Sequence changes in a nanobody designed against bacterial HPr

The target is the bacterial phosphocarrier protein HPr: MSRAERRVTVASPVGLHARPAARFVTAASEFDGEVRIARPSGASVPATSMLAVLALGVRCGEEIVITAEGEGAEELLDRLAEIAATP

The starting binder is a 120-residue nanobody: QLQLVESGGGLVQPGGSLRLSCAASGFTISDNEMAWVRQPHGKGLEYIATISSGGGKKYYSDSVKGRFTISRDNAKNTLYLQMNSLKPEDTAMYYCARLQLEDGDAFIYKGQGTQVTVSS

Backbone model:
Amino acid sequence: MSRAERRVTVASPVGLHARPAARFVTAASEFDGEVRIARPSGASVPATSMLAVLALGVRCGEEIVITAEGEGAEELLDRLAEIAATP
Amino acid sequence: QLQLVESGGGLVQPGGSLRLSCAASGFTISDNEMAWVRQPHGKGLEYIATISSGGGKKYYSDSVKGRFTISRDNAKNTLYLQMNSLKPEDTAMYYCARLQLEDGDAFIYKGQGTQVTVSS
């Protein structure tokens, strides 16, 4: 049973919107397991739904918490953190 | 012309139930990922639930899991949200939503909304 969590500060100038959000959701959707995302004090939502990710309204400089459960969770979180942290 | 029209909101006591409807026109609802989002007065949008295209998968925010159910009726081209065990925290304007693509960017397209007020 693999479960991992990562806190990331979003560095994309557009926040978690547009192409960065699409790349994020695509990577999460390829994972065989559950992937969720939240603002630090907010309810978690599915990271595999573009609508859910856009609705978070995450801007550049804001922190998110990503949770993955399944084989390869740490590797997925490495990739998702890289997407979010890339300017 | 794309259009989403939400209805079924109202005033309800804590613990009560409501069923929201969203009539879609200009597109086929079953071909799209559809969602419910809400906006409490003076706050930003909050994700509630998603139903996949084809209807095979449904997802929920942790804040409503176990209390709300998203569904649709393809023959009526209508999306639903069954809300049970309502709490004052559920007070908000409720919108149905789909993705809109413009110039390669994706944004949320939503209707005018229907107000849900949970109060003693």
């Amino acid at each position: 049973m693999s479960r991992a969590e990562r806190r990331v500060t979003v560095a994309s100038p557009v926040g978690l919107h547009a192409r960065p959000a699409a790349r994020f959701v695509t990577a999460a959707s390829e994972f065989d397991g559950e992937v969720r995302i939240a603002r630090p004090s907010g309810a978690s939502v599915p990271a595999t739904s573009m609508l859910a990710v856009l609705a978070l309204g995450v801007r550049c400089g804001e922190e998110i918490v990503i949770t993955a459960e399944g084989e390869g969770a740490e590797e997925l979180l490495d990739r998702l953190a890289e997407i979010a942290a890339t300017p | 012309q794309l259009q989403l029209v939400e209805s079924g909101g109202g005033l309800v006591q804590p613990g009560g139930s409501l069923r929201l409807s969203c009539a879609a026109s200009g597109f086929t609802i079953s071909d799209n990922e559809m969602a419910w989002v809400r906006q409490p007065h003076g706050k930003g949008l909050e994700y509630i639930a998603t139903i996949s295209s084809g209807g095979g998968k449904k997802y929920y925010s942790d804040s409503v899991k176990g209390r709300f159910t998203i569904s649709r009726d393809n023959a009526k081209n209508t999306l639903y949200l069954q809300m049970n065990s309502l709490k004052p925290e559920d007070t908000a304007m409720y919108y149905c939503a789909r993705l809109q693509l413009e110039d390669g960017d994706a944004f949320i397209y939503k209707g005018q909304g229907t107000q849900v007020t949970v109060s003693s």

The site combines a hydrophobic helical stretch of HPr (M50, L51, A52, L54 and A55), the loop before it (including S44, V45, P46 and S49) and the strand residue R36. Binder A35, L99 and I108 rest on the helix, while binder Y47 covers target V45, P46 and A52. Binder E33 and T50 hydrogen-bond to target S49, and binder D62 forms a salt bridge with target R36.

All structures and outcomes here come from computational prediction, not from measurement. Residues are numbered sequentially along each chain rather than by an antibody scheme. Every change is in the binder, and each mutant is built on the running best, initially the starting design.

What happens with T to I at position 28 and I to P at position 108? Binder T28 has no lasting contact with HPr, while I108 lies against target L51, L54 and A55. The mutant scores below the starting design and is dropped. Proline keeps only target L54, although binder E33 gains a hydrogen bond to the backbone of target L51. Reduced helix coverage is a plausible cause, but the two changes are not separated.

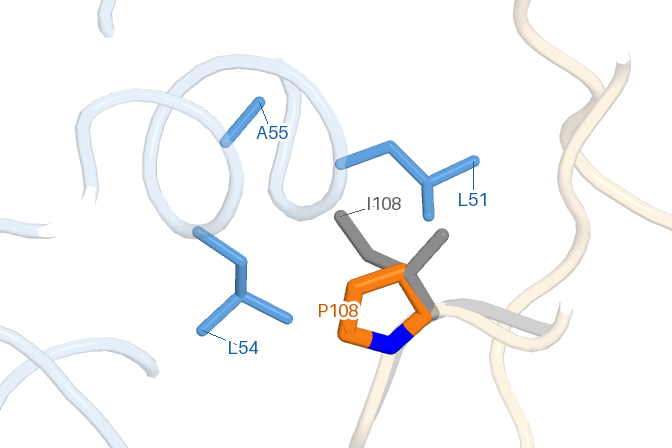
I to P at position 108, with the old side chain in gray, the new one in orange and target L51, L54 and A55 in blue. Only one of the repeated predictions is pictured each time, with dashes for its possible hydrogen bonds; only those that persist from model to model count as bonds in the text.

How does the design respond to E to A at position 33 with D to I at position 105? Binder E33 hydrogen-bonds to target S49 and leans on target L51, while D105 only grazes target A18. The modelled interface deteriorates sharply, and neither change is kept. The binder can no longer be placed reliably. Alanine cannot supply glutamate's hydrogen bond, which may matter, though this pair alone cannot assign the blame.

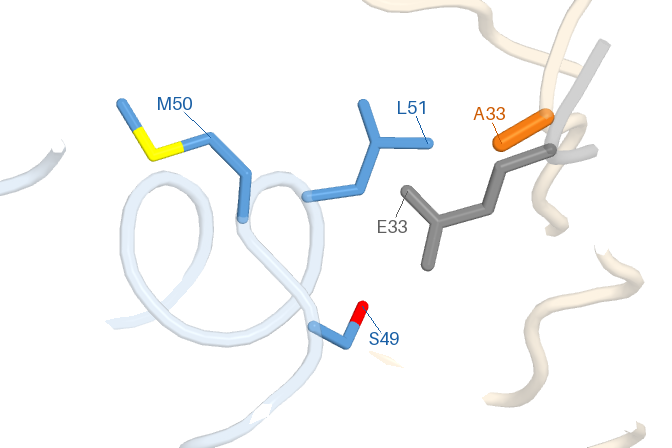
E to A at position 33, with target S49, M50 and L51.

What follows from F to K at position 107 and I to M at position 108? Binder F107 brushes target L54, and I108 covers target L51, L54 and A55. The mutant scores above the starting design and becomes the running best. Lysine also brushes target L54, while methionine holds target L51 and A55. No added contact explains the gain. Lysine might suit a position at the interface's edge, but neither change can be credited on its own.

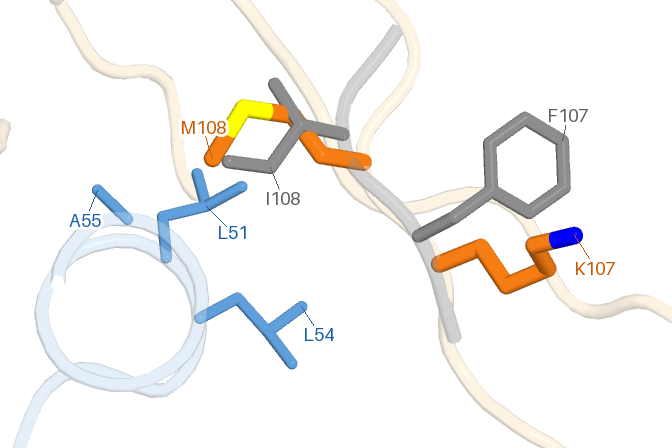
F to K at position 107 and I to M at position 108, with target L51, L54 and A55.

How do T to I at position 50 and Y to F at position 59 fare together? Binder T50 sits against target S49 and hydrogen-bonds to it, and Y59 rests on target P46. The pair is expected to hurt greatly and is discarded. No dependable arrangement of the complex emerges. Both changes remove a hydroxyl, and isoleucine also puts greasy bulk beside a polar serine, which may disturb the fit.

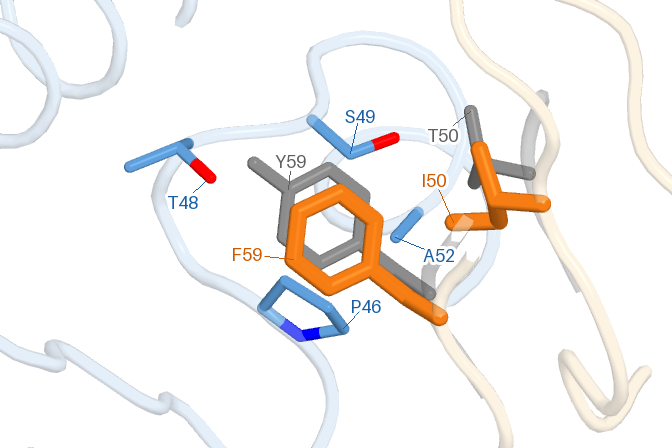
T to I at position 50 and Y to F at position 59, with target P46, T48, S49 and A52.

What is the effect of G to D at position 104? The glycine makes no persistent contact with HPr. The mutant scores about level with the running best, so glycine stays. Aspartate finds no steady partner either, which probably explains why the added charge counts for little.

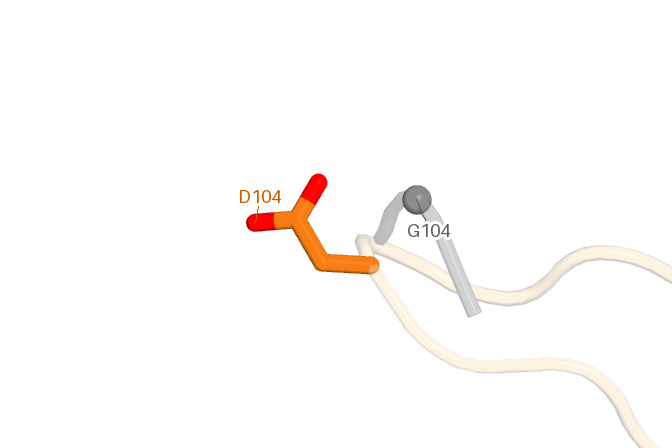
G to D at position 104, with no target residue near enough to draw.

Where does a mutant with Y to W at position 59 and M to L at position 108 land? Binder Y59 touches target P46, and M108 touches target L51 and A55. It scores below the running best and is set aside. Leucine keeps methionine's partners, while tryptophan retains target P46 and adds packing and a hydrogen bond with target T48. The contacts do not explain the decline, and they show that touching more of the target need not help.

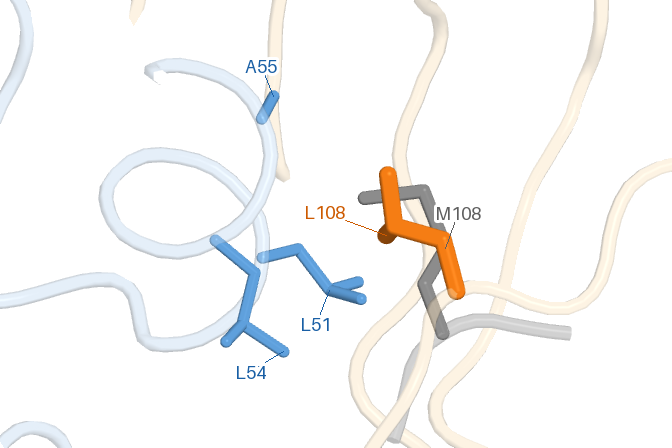
M to L at position 108, with target L51, L54 and A55.

What comes of L to G at position 101 with K to F at position 107? Binder L101 has no stable target contact, and K107 just reaches target L54. The modelled interface deteriorates severely, and both changes are rejected. The binder's placement becomes uncertain. Since the starting design accommodates F107, glycine may be loosening the binder's loop, but that change is not tested alone.

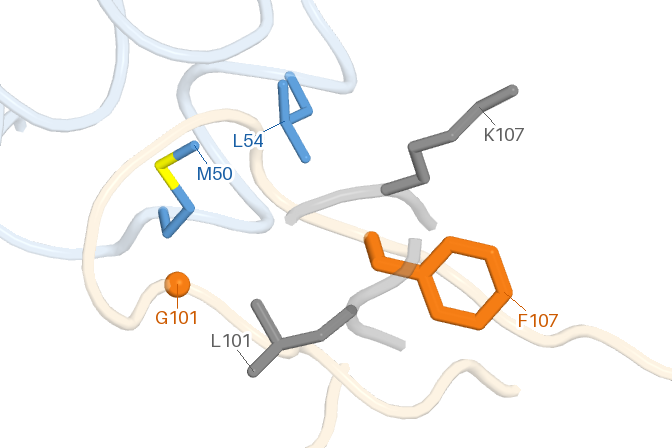
L to G at position 101 and K to F at position 107, laid onto the earlier design's pose, with target M50 and L54.

What does L to M at position 99 do? The leucine nestles against target M50 and L51. The change is expected to hurt, so leucine stays. Methionine touches only target M50. Elsewhere, binder E33 gains packing against target S49, but binder D62 loses its backbone hydrogen bond with target S44. Branched leucine may span the two helix residues better than a flexible, unbranched chain.

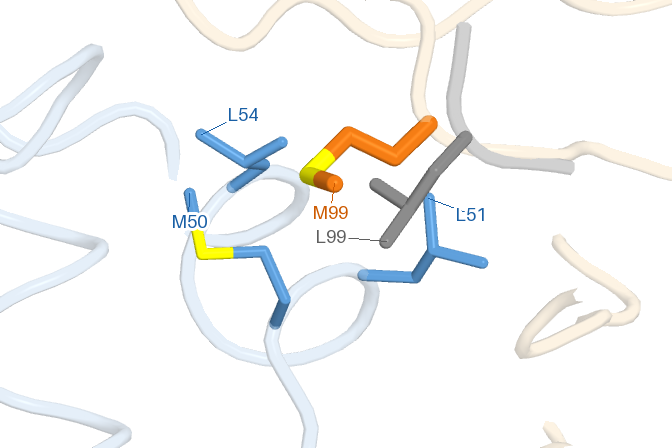
L to M at position 99, with target M50, L51 and L54.

How does S to I at position 30 compare? The serine has no regular partner on HPr. The modelled interface is essentially unchanged, and serine is retained. Isoleucine also makes no steady contact, so its hydrophobic surface presumably has nothing on the target to cover.

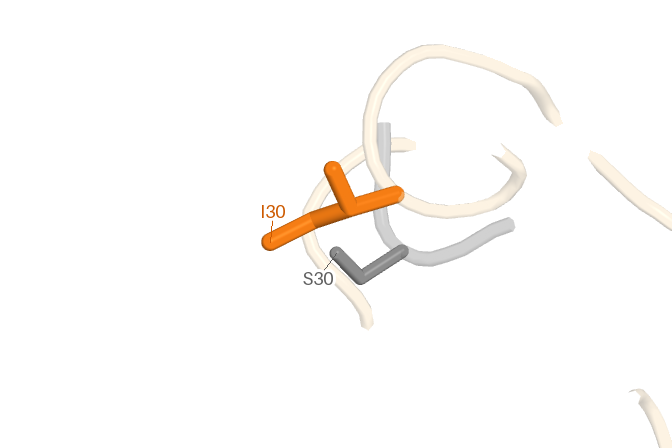
S to I at position 30, with no target residue close enough to show.

What happens with Y to G at position 59? The tyrosine lies against target P46. The modelled interface improves, and this mutant becomes the running best, carrying G59, K107 and M108. Glycine scarcely touches target P46, and binder T50 loses both its hydrogen bond and its packing with target S49. These losses do not account for the gain. Removing the ring might let the surfaces settle differently, but that is conjecture.

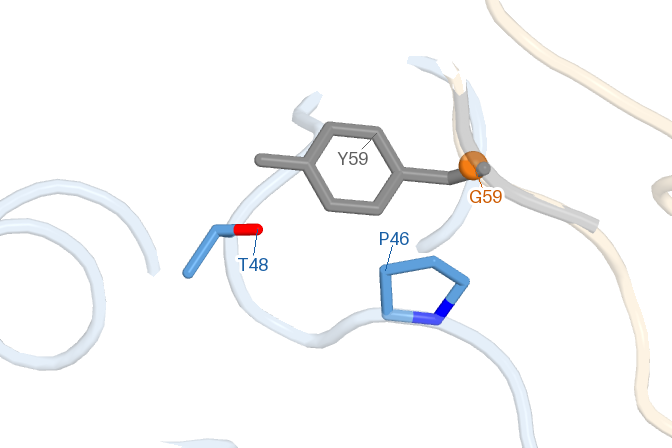
Y to G at position 59, with target P46 and T48.

How does L to S at position 99 fare? Leucine contacts target M50 and L51. The mutant scores below the running best and is not kept. Serine still reaches both, and new hydrogen bonds join binder E33 to the backbone of target M50, and the backbones of binder D103 and G104 to target R19. However, binder Y60 loses its backbone hydrogen bond to target R36, and D62 loses its hydrogen bonds to target S44. A small polar residue probably covers this greasy spot less well and may shift the binder.

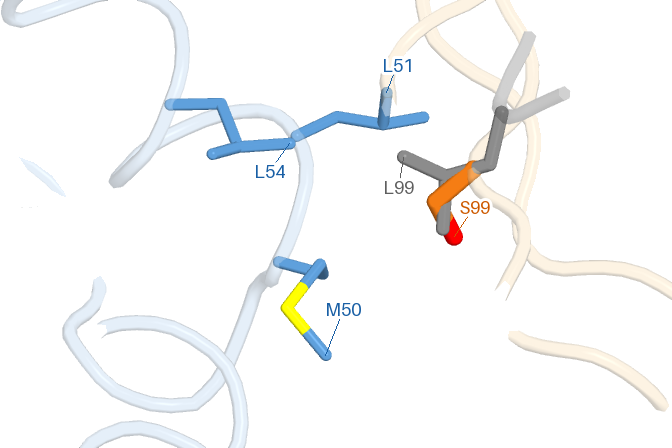
L to S at position 99, with target M50, L51 and L54.

What results from E to W at position 33? Glutamate hydrogen-bonds to target S49 and lies along target L51. The mutant scores far below the running best and is dropped. The prediction settles on no trustworthy complex. Tryptophan is much bulkier and cannot accept a hydrogen bond as a carboxylate does, so either shape or chemistry could be responsible.

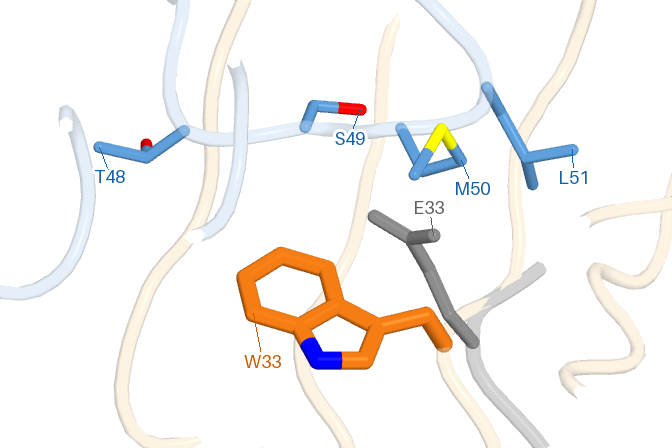
E to W at position 33, with target T48, S49, M50 and L51.

How does the design take L to I at position 99? The leucine sits on target M50 and L51. The modelled interface deteriorates, and leucine remains. Isoleucine touches the same residues, so the contacts give no explanation. With methionine and serine also falling short, the position seems to favor leucine's particular shape, beyond hydrophobicity alone.

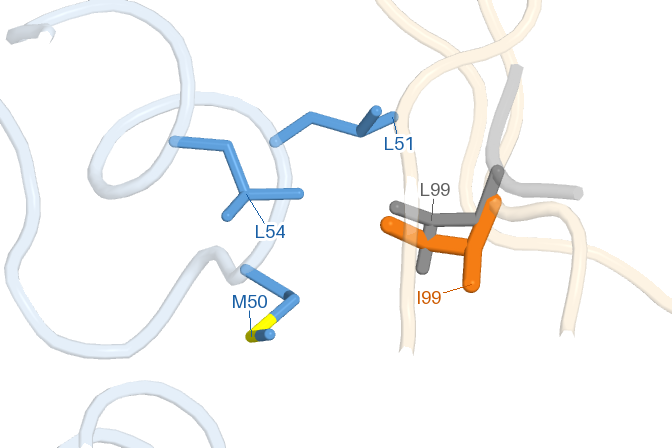
L to I at position 99, with target M50, L51 and L54.

What follows from T to L at position 50? In the running best, this threonine only skims target S49 and L51. The change is expected to hurt badly and is rejected. The binder has no reliable position on HPr. The earlier mutant containing isoleucine here behaves similarly, suggesting that a larger nonpolar side chain fits poorly, however light threonine's own contacts are.

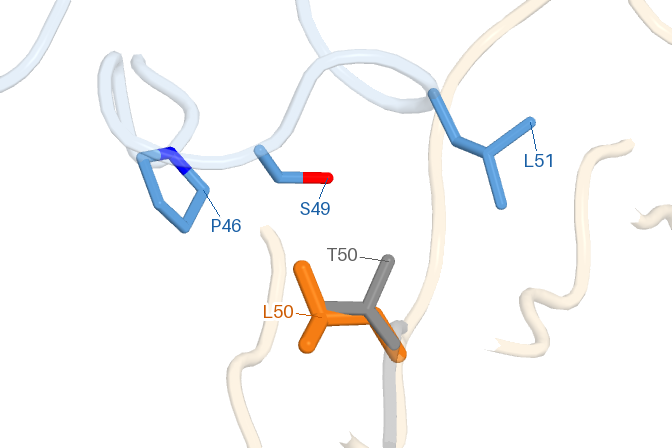
T to L at position 50, with target P46, S49 and L51.

What does A to G at position 106 bring? The alanine makes glancing contact with target M50 and L54. The mutant scores about the same as the running best and is not adopted. Glycine grazes the same residues, while binder D105 stops resting on target A18. Neither that contact nor alanine's methyl group appears to contribute much.

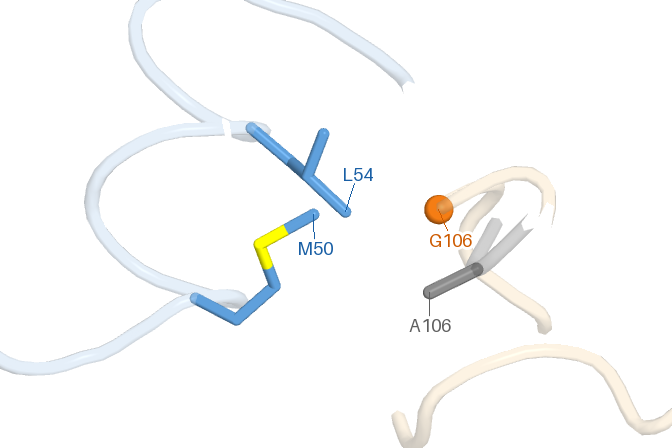
A to G at position 106, with target M50 and L54.

Where does I to V at position 29 leave the design? The isoleucine has no sustained contact with HPr. The change is expected to make little difference, and isoleucine stays. Valine likewise has no steady target partner, and the binder apparently tolerates the smaller side chain.

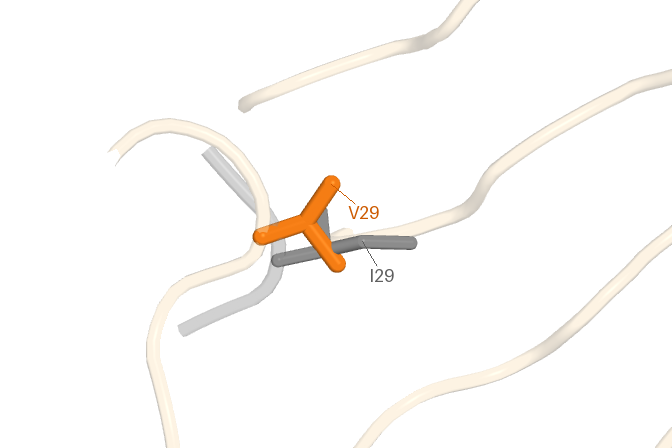
I to V at position 29, with no target residue within drawing range.

What is the effect of E to A at position 33 by itself? Glutamate provides a hydrogen bond to target S49 and packing against target L51. The modelled interface deteriorates drastically, so glutamate is kept. No convincing placement is found. This change is thus sufficient without the one at position 105. Since both a small and a large replacement fail, glutamate's reach and hydrogen bonding are probably what matter.

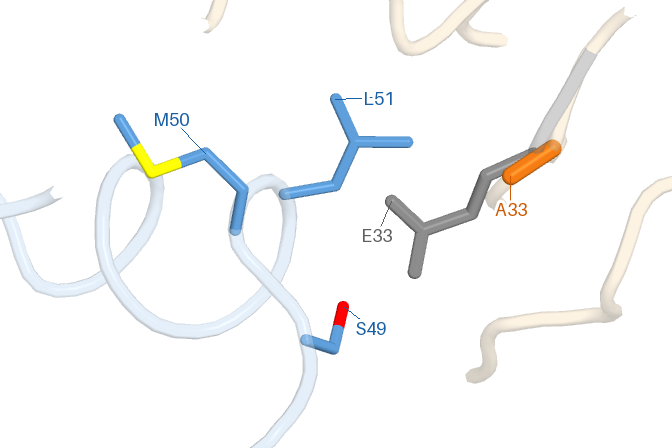
E to A at position 33, laid onto the earlier design's pose, with target S49, M50 and L51.

How does M to I at position 108 compare? Methionine lies against target L51 and A55. The change is expected to help, and the mutant becomes the running best. Isoleucine meets target L54 and A55, where its stiffer, branched side chain may fit more snugly. This restores the starting residue, hinting that lysine at position 107 drives the earlier paired gain, although position 59 differs between the two comparisons.

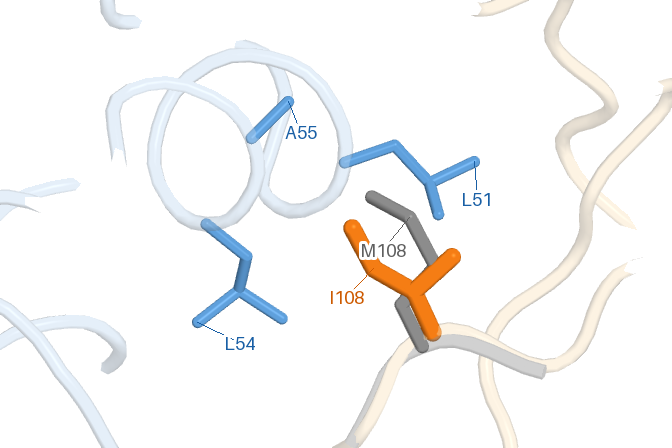
M to I at position 108, with target L51, L54 and A55.

What comes of G to S at position 59? The glycine makes only faint contact with target P46. The mutant scores far below the running best, and glycine stays. Serine rests more fully against target P46, so lost contact is no explanation. Nor is size alone, since the much larger tyrosine is accommodated in earlier designs.

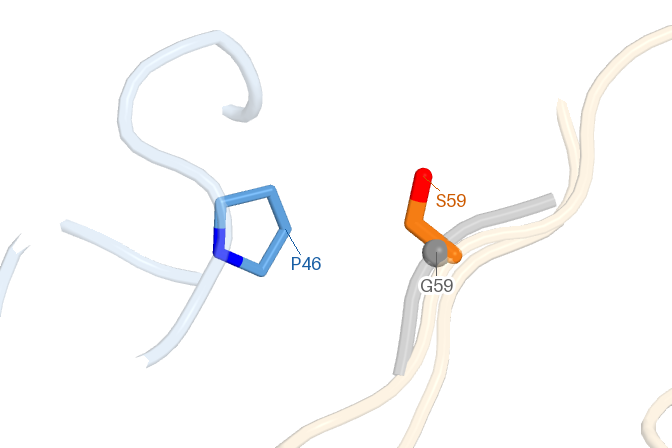
G to S at position 59, with target P46.

The overall best design scores far above the start and has a confidently predicted interface. Its net changes are Y to G at position 59 and F to K at position 107.

Its sequence is: QLQLVESGGGLVQPGGSLRLSCAASGFTISDNEMAWVRQPHGKGLEYIATISSGGGKKGYSDSVKGRFTISRDNAKNTLYLQMNSLKPEDTAMYYCARLQLEDGDAKIYKGQGTQVTVSS

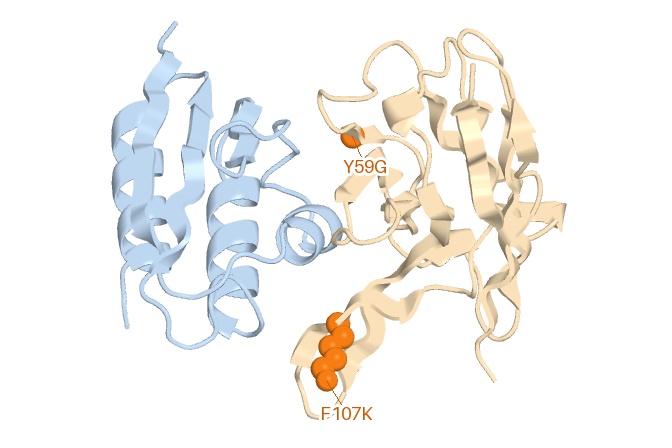
The whole final complex, with HPr in pale blue, the binder in pale orange and the side chains that differ from the start as orange spheres.

Against HPr, the predictions favor closely fitted hydrophobic side chains on the helix, supported by polar anchors. Binder position 33 calls for glutamate, which hydrogen-bonds to target S49 and lies on target L51. Position 99 does best with leucine over target M50 and L51, and position 108 with isoleucine against target L54 and A55.

Several binder residues also carry the modelled interface, though no mutant tests them. Small A35 meets target L51, and aromatic Y47 covers target V45, P46 and A52. Acidic D62 pairs with target R36 and hydrogen-bonds to target S44, while the Y60 backbone also bonds to target R36. Binder K65 leaves a like charge near that arginine, with unknown effect.

The predictions further favor glycine at binder position 59, threonine at 50 and, less directly, lysine at 107. They argue against replacing binder E33 or L99, adding nonpolar bulk at 50 or using serine at 59. Proline at 108 and glycine at 101 are suspect, but only on the evidence of paired changes. The changes tried at positions 29, 30, 104 and 106, which have little or no steady contact with HPr, bring no clear predicted benefit.